User: The target is the polymerase beta nucleotidyltransferase domain-containing protein from Desulfosporosinus sp. I2.

Target sequence: MLGQNNQISELEDIMVRNDLFKKFRLSKLGVFGSTARGEVSNDIDILIEDNVDYRSLSVFRAELNKLTNKRIDIVIARYANPIVLHRARKEIIYVTGH

Starting binder: SEEEEEEEEEKEIEAAADLAIEQAERIVDAAIEIGSEEAFEWAEKRLKEESRELYDMLKEGVSAELIKEIRRRFKKVVDRFIRYRRSR

In silico complex, binder last:
């Protein structure tokens, strides 16, 4: 049986090897959408639960885009509509540095 | 050089503004999808917060051309929300 979410493992590895959790003061990434469902995609949908400013997040997005060669679509939890957030969290997979 | 540092700063501001406008687009899309008055009120509040974030980003040191473009893009998002809300 082929492992599903090899993309999640690859993302976690990239985050850890490049120390991105510490660099950007992120405790976790909430991966949702096609990547969380194990589908091949050119996008990674990420929910940011941490309180990080737009400038820091835009740099994070650019660095992660370069490292993954994928478009990084960021949703910021504090600005997300609760109903939309609820739907995203049903399929969410959290990536941490632990 | 100082000129190179200012160009890098402006590019970072542009990227941050892009991200903020994307959040504004998601706010409007969510409100339209849900379609309730509560969702519209929520969206209005969040768009005001995004406007403040954008204003703070566009302080001195950012070219007039970039400021004009970012303001145009944000206004387009807000106008889309207002037109939809009126049509209900």
């Amino acid at each position: 049986m082929l492992g599903q979410n090899n993309q999640i493992s690859e993302l976690e590895d990239i985050m850890v090897r490049n120390d991105l959790f510490k660099k950007f003061r992120l405790s976790k990434l909430g991966v949702f959408g096609s990547t969380a469902r194990g589908e091949v995609s050119n996008d990674i949908d990420i929910l940011i639960e941490d309180n990080v400013d737009y400038r820091s997040l835009s740099v994070f997005r650019a660095e992660l885009n370069k490292l993954t060669n994928k478009r990084i679509d960021i949703v910021i939890a504090r600005y997300a509509n609760p109903i939309v957030l609820h739907r995203a969290r049903k399929e969410i997979i959290y990536v941490t540095g632990h | 050089s100082e000129e190179e540092e200012e160009e890098e700063e402006e590019k970072e501001i542009e990227a941050a503004a892009d991200l903020a406008i994307e959040q504004a687009e998601r706010i409007v899309d969510a409100a339209i999808e849900i379609g309730s008055e509560e969702a519209f009120e929520w969206a209005e509040k969040r768009l005001k917060e995004e406007s403040r974030e954008l204003y703070d980003m566009l302080k001195e040191g950012v070219s007039a051309e970039l400021i004009k473009e970012i303001r145009r893009r944000f206004k387009k998002v807000v106008d889309r929300f207002i037109r939809y809300r009126r049509s209900r």

Model: All structures and effects on binding here are computed predictions rather than measurements.

User: How does p.Glu33Lys in the binder change binding?

Model: It erodes predicted binding. Glu33, on the binder's first helix, forms a salt bridge with target Arg87. Lysine puts a positive charge beside that arginine, probably turning attraction into repulsion. The starting binder remains the working design.

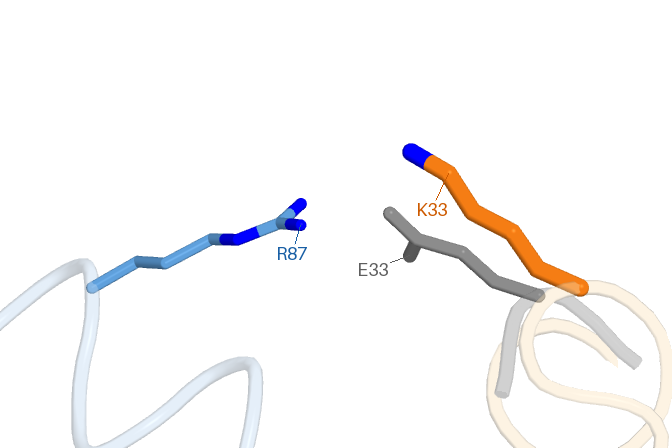
Close-up of p.Glu33Lys by target Arg87, with the old side chain gray, the new one orange and target residues blue. Throughout, dashed lines are the polar contacts of just the one model drawn; the text goes by what most predictions agree on, which may be fewer bonds.

User: Is the binder improved by p.Glu12Gly + p.Ile13Lys?

Model: It appears not; predicted binding worsens, and both are dropped. On the first helix, Gly12 loses glutamate's salt bridge to target Arg55, while position 13 only grazes that arginine either way. Glycine may loosen the helix and lysine adds positive charge near Arg55, but their effects can't be separated.

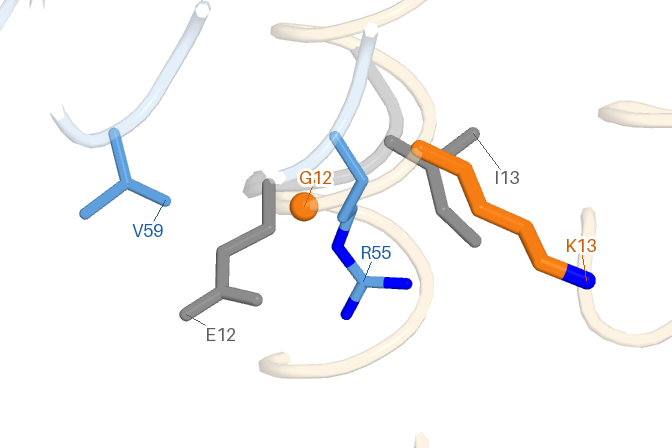
Close-up of p.Glu12Gly + p.Ile13Lys with target Arg55 and Val59.

User: Does p.Glu53Asn + p.Tyr55Glu make it bind better?

Model: Yes, predicted binding goes up, and both join the working design. On the second helix, Asn53 rests against target Tyr54 and hydrogen-bonds to target Tyr79, just as glutamate does. Binder position 55 makes no lasting contact with either side chain, so the contacts don't explain the gain.

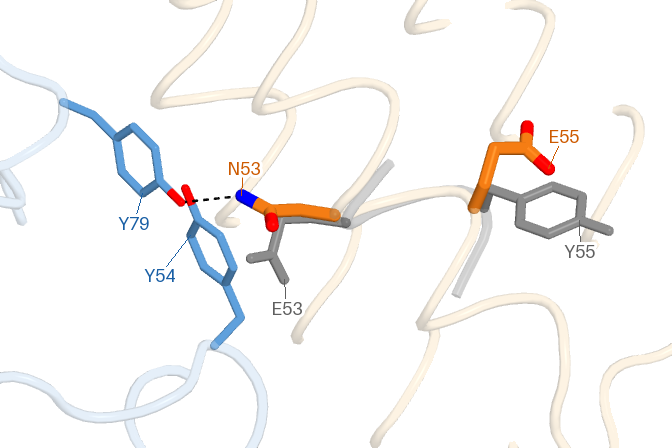
Close-up of p.Glu53Asn + p.Tyr55Glu with target Tyr54 and Tyr79.

User: Does p.Glu22Asp weaken the hold on the target?

Model: Yes, the predicted hold is greatly reduced, so Glu22 stays. Both acids form a salt bridge from the first helix to target Arg61. Aspartate is one carbon shorter and less suited to helices, so it may make that bridge at the cost of a poorer fit.

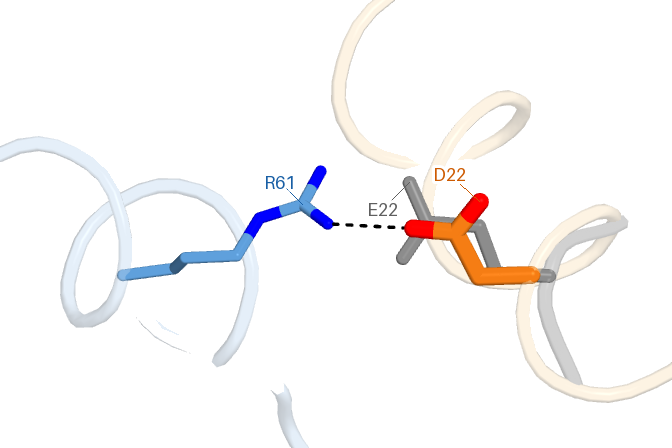
Close-up of p.Glu22Asp with target Arg61.

User: What does p.Glu22Leu do to binding?

Model: It sharply erodes predicted binding and is set aside. The binder has no reliable placement on the target, so there are no new contacts to read. Leucine cannot pair with target Arg61, and with the aspartate result, this suggests the position needs both glutamate's charge and its reach.

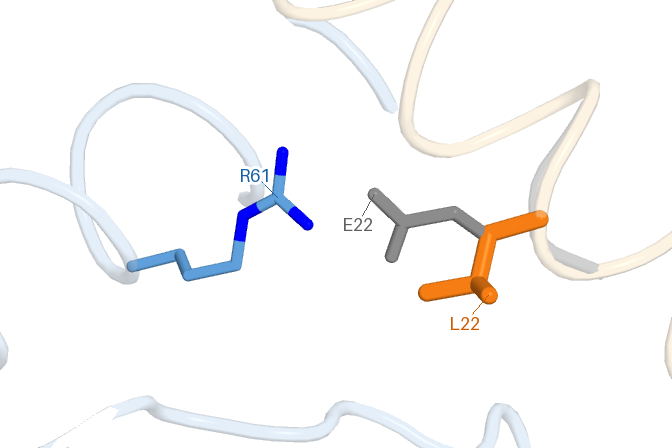
Close-up of p.Glu22Leu with target Arg61.

User: Is p.Glu50Gln an improvement?

Model: It appears so in the prediction, and the working design takes it on. Glu50, on the second helix, lies against target Tyr54 and hydrogen-bonds to it. Gln50 does this with both Tyr54 and Tyr79, perhaps because a neutral amide can donate as well as accept hydrogen bonds. The gain comes despite losing binder Glu33's bridge to target Arg87.

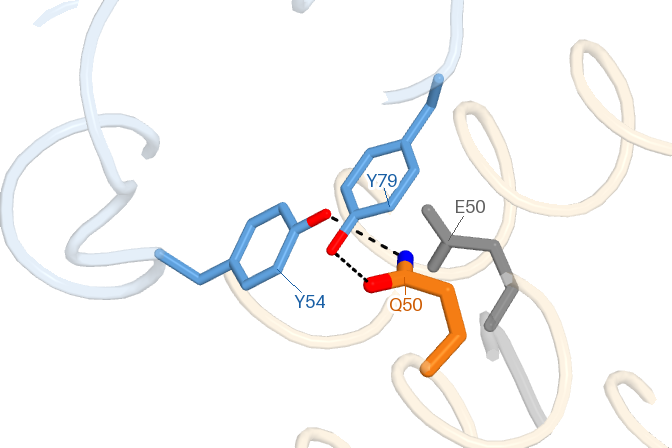
Close-up of p.Glu50Gln with target Tyr54 and Tyr79.

User: Does p.Ala30Leu + p.Glu49Lys give better binding?

Model: No, it is predicted to bind far worse, with no dependable docked position, and neither is kept. In the working design, Ala30 on the first helix touches target Asn81, while Glu49 on the second pairs with target Arg78 and hydrogen-bonds to Tyr79. Leucine could crowd this target loop, lysine could repel its arginine, or both.

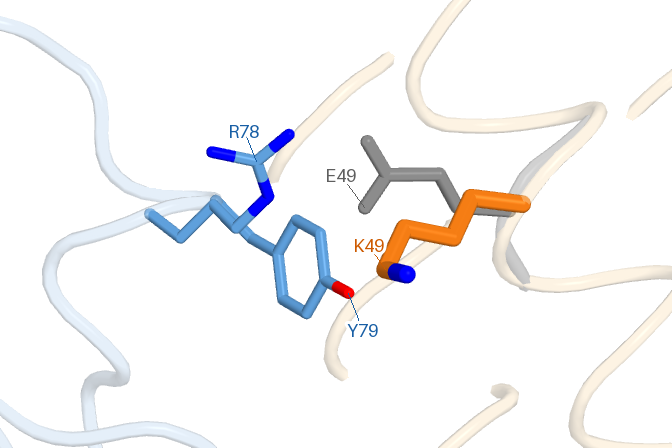
Close-up of p.Glu49Lys with target Arg78 and Tyr79, the variant laid onto the earlier design's pose.

User: Does p.Ala20Arg loosen the binder's hold?

Model: Yes, the modelled hold is much weaker, so Ala20 stays. Both side chains meet target Tyr54 from the first helix, but with arginine, binder Gln23 and Ile27 lose touch with target Tyr79. A long, charged residue here probably shifts how the helix sits.

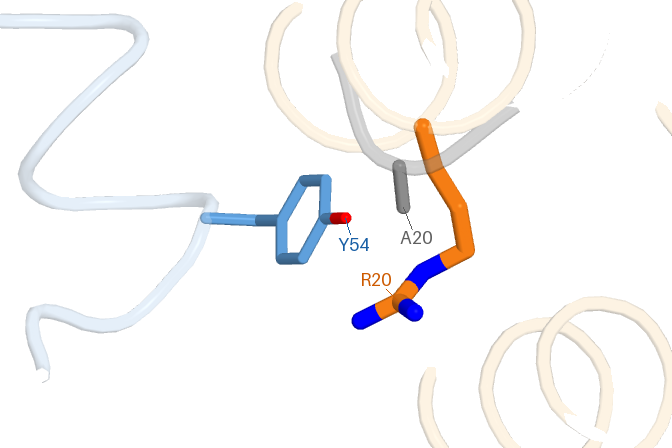
Close-up of p.Ala20Arg with target Tyr54.

User: How does p.Met57Leu affect binding?

Model: It leaves predicted binding about as it is, and isn't adopted. Binder Met57, on the second helix, leans on target Tyr54. Leucine leans on target Arg55 instead, and binder Glu60 gains a salt bridge to that arginine. The trade seems roughly even.

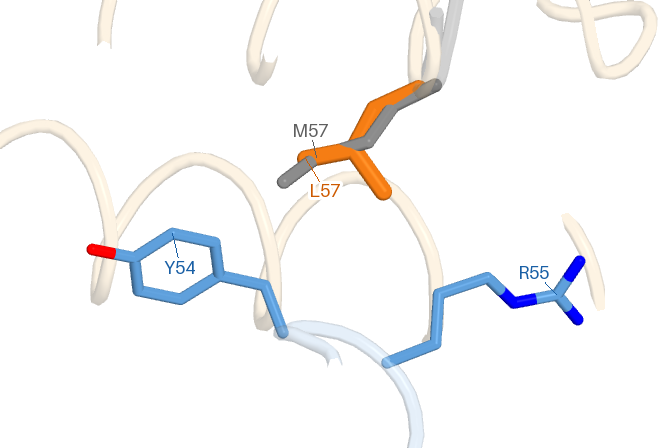
Close-up of p.Met57Leu with target Tyr54 and Arg55.

User: Is the binder improved by p.Glu12Ala + p.Ala20Val?

Model: It appears not; predicted binding hardly changes, and the working design stands. Ala12 gives up the salt bridge to target Arg55 and the contact with Val59, though binder Glu60 picks up a bridge to Arg55 and may compensate. Val20 still meets target Tyr54, suggesting room for a compact nonpolar residue.

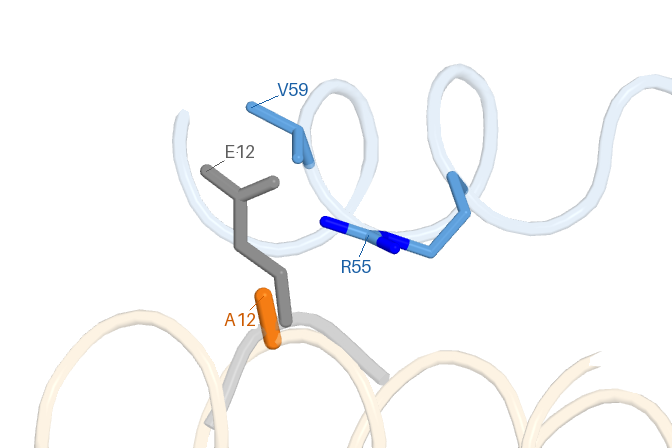
Close-up of p.Glu12Ala with target Arg55 and Val59.

User: Does p.Ala20Val + p.Phe40Leu make it bind better?

Model: No, predicted binding stays about the same, so neither is carried forward. Val20 again takes alanine's place against target Tyr54 and seems tolerated. Position 40, on the second helix, has no persistent target contact as phenylalanine or leucine.

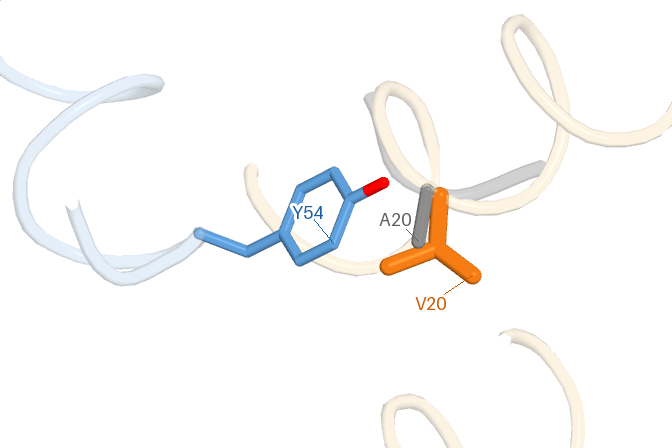
Close-up of p.Ala20Val with target Tyr54.

User: Does p.Lys59Ala + p.Ile67Ala reduce the hold?

Model: No, the predicted hold is essentially unaffected, and the working design is unchanged. These positions, on the binder's second and third helices, make no stable target contact before or after, which probably explains why trimming them matters little.

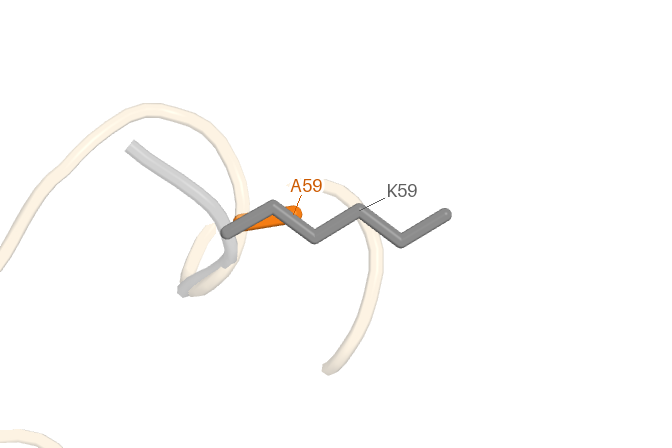
Close-up of p.Lys59Ala, with no target residue near enough to draw.

User: How does p.Arg26Met + p.Asn53Gln change binding?

Model: It erodes predicted binding, and both are dropped. Arg26, on the first helix, forms a salt bridge with target Asp73 and a hydrogen bond to the Ile74 backbone. Methionine can make neither and only brushes this target strand. Gln53 stays against target Tyr54 and adds a hydrogen bond to Tyr79. Losing arginine is the likelier cause, though it isn't tested alone.

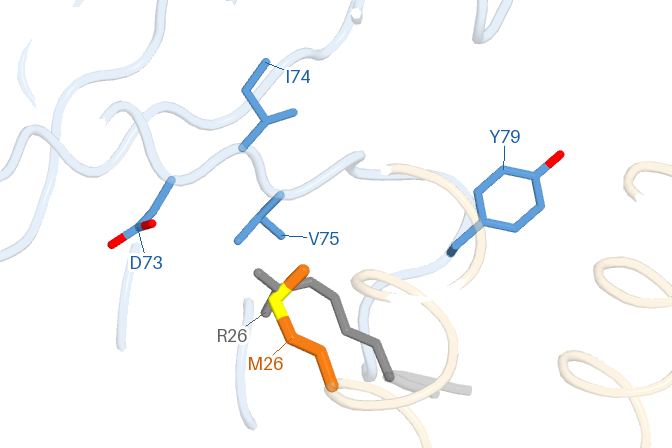
Close-up of p.Arg26Met with target Asp73, Ile74, Val75 and Tyr79.

User: Is p.Gln23Asp + p.Gln50Glu an improvement?

Model: It appears not; predicted binding falls steeply, no trustworthy complex emerges, and both glutamines stay. Gln23, on the first helix, hydrogen-bonds to the backbone of target Ile74 and Ile76 and nestles against Tyr54, Ile76 and Tyr79. Aspartate is shorter and lacks the amide's hydrogen bond donor. Since earlier designs dock with Glu50, Asp23 is the stronger suspect, but undoing the Gln50 gain probably contributes.

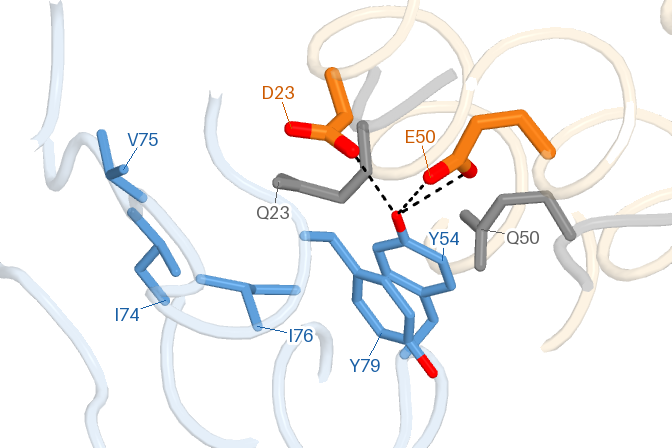
Close-up of p.Gln23Asp + p.Gln50Glu with target Tyr54, Ile74, Val75, Ile76 and Tyr79.

User: Does p.Glu12Asp give better binding?

Model: No, predicted binding stays about level, and it isn't kept. The shorter aspartate loses the salt bridge to target Arg55 and just skims Ser58 and Val59. That bridge therefore seems dispensable, so the earlier loss with p.Glu12Gly + p.Ile13Lys more likely comes from glycine's flexibility or the added lysine.

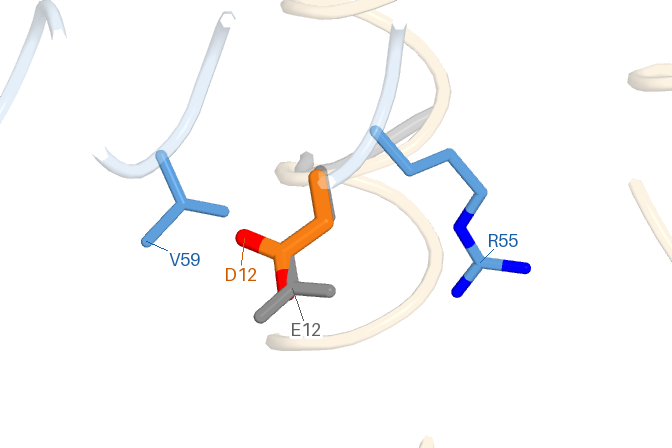
Close-up of p.Glu12Asp with target Arg55 and Val59.

User: Does p.Glu12Ala + p.Arg46Met weaken the hold?

Model: No, the predicted hold becomes firmer, and both enter the working design. Ala12 rests against target Arg55 without a salt bridge. Arg46, on the second helix, hydrogen-bonds to the backbone of target Arg78 but also brings two positive charges together. Methionine gives up that bond, removes the like charge and stays against target Tyr79. Relief of repulsion is a plausible explanation, although no variant isolates Met46.

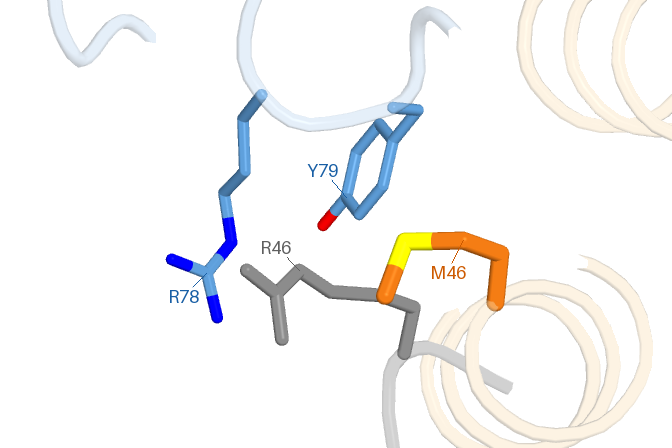
Close-up of p.Arg46Met with target Arg78 and Tyr79.

User: Which design is best overall?

Model: The one carrying p.Glu12Ala + p.Arg46Met + p.Glu50Gln + p.Glu53Asn + p.Tyr55Glu. It is predicted to bind far better than the start, with a confidently modelled interface.

Its sequence: SEEEEEEEEEKAIEAAADLAIEQAERIVDAAIEIGSEEAFEWAEKMLKEQSRNLEDMLKEGVSAELIKEIRRRFKKVVDRFIRYRRSR

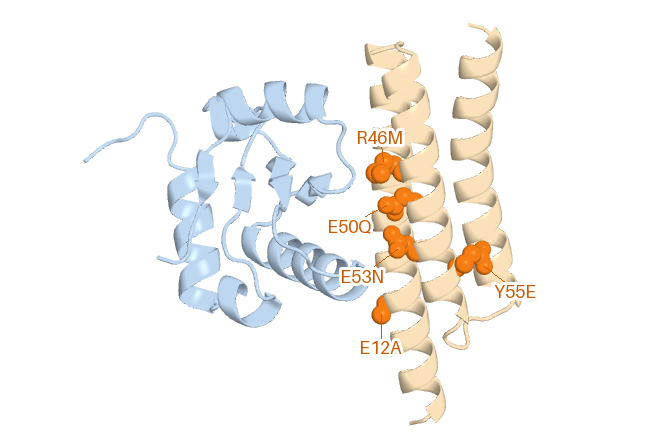
The whole final complex, with the target pale blue, the binder pale orange and side chains that differ from the start as orange spheres.

User: What does this target want from a binder?

Model: The predictions favor a snug, uncharged surface around target Tyr54 and Tyr79. Binder Ala16, Leu19, Ala20 and Met57 give Tyr54 nonpolar cover, with alanine or valine fitting at position 20. Amides supply hydrogen bonds: Gln23 to the backbone of the target strand, and Gln50 and Asn53 to the tyrosines. Binder Met46 lies against Tyr79, while Ile34 and Trp42 cover the target stretch from Ala80 to Ile83.

Around that center, they favor glutamates facing the target's arginines, above all binder Glu22 opposite Arg61. Binder Glu9, Glu33 and Glu49 pair with target Arg55, Arg87 and Arg78, respectively, whereas position 12 needs no acid. Binder Arg26 looks worth keeping beside the target strand.

They disfavor shortening or neutralizing Glu22, arginine at position 20 and lysine at 33. On the less certain evidence of paired mutations, also avoid positive charge at 13, 46 or 49, glycine at 12, aspartate at 23 and leucine at 30.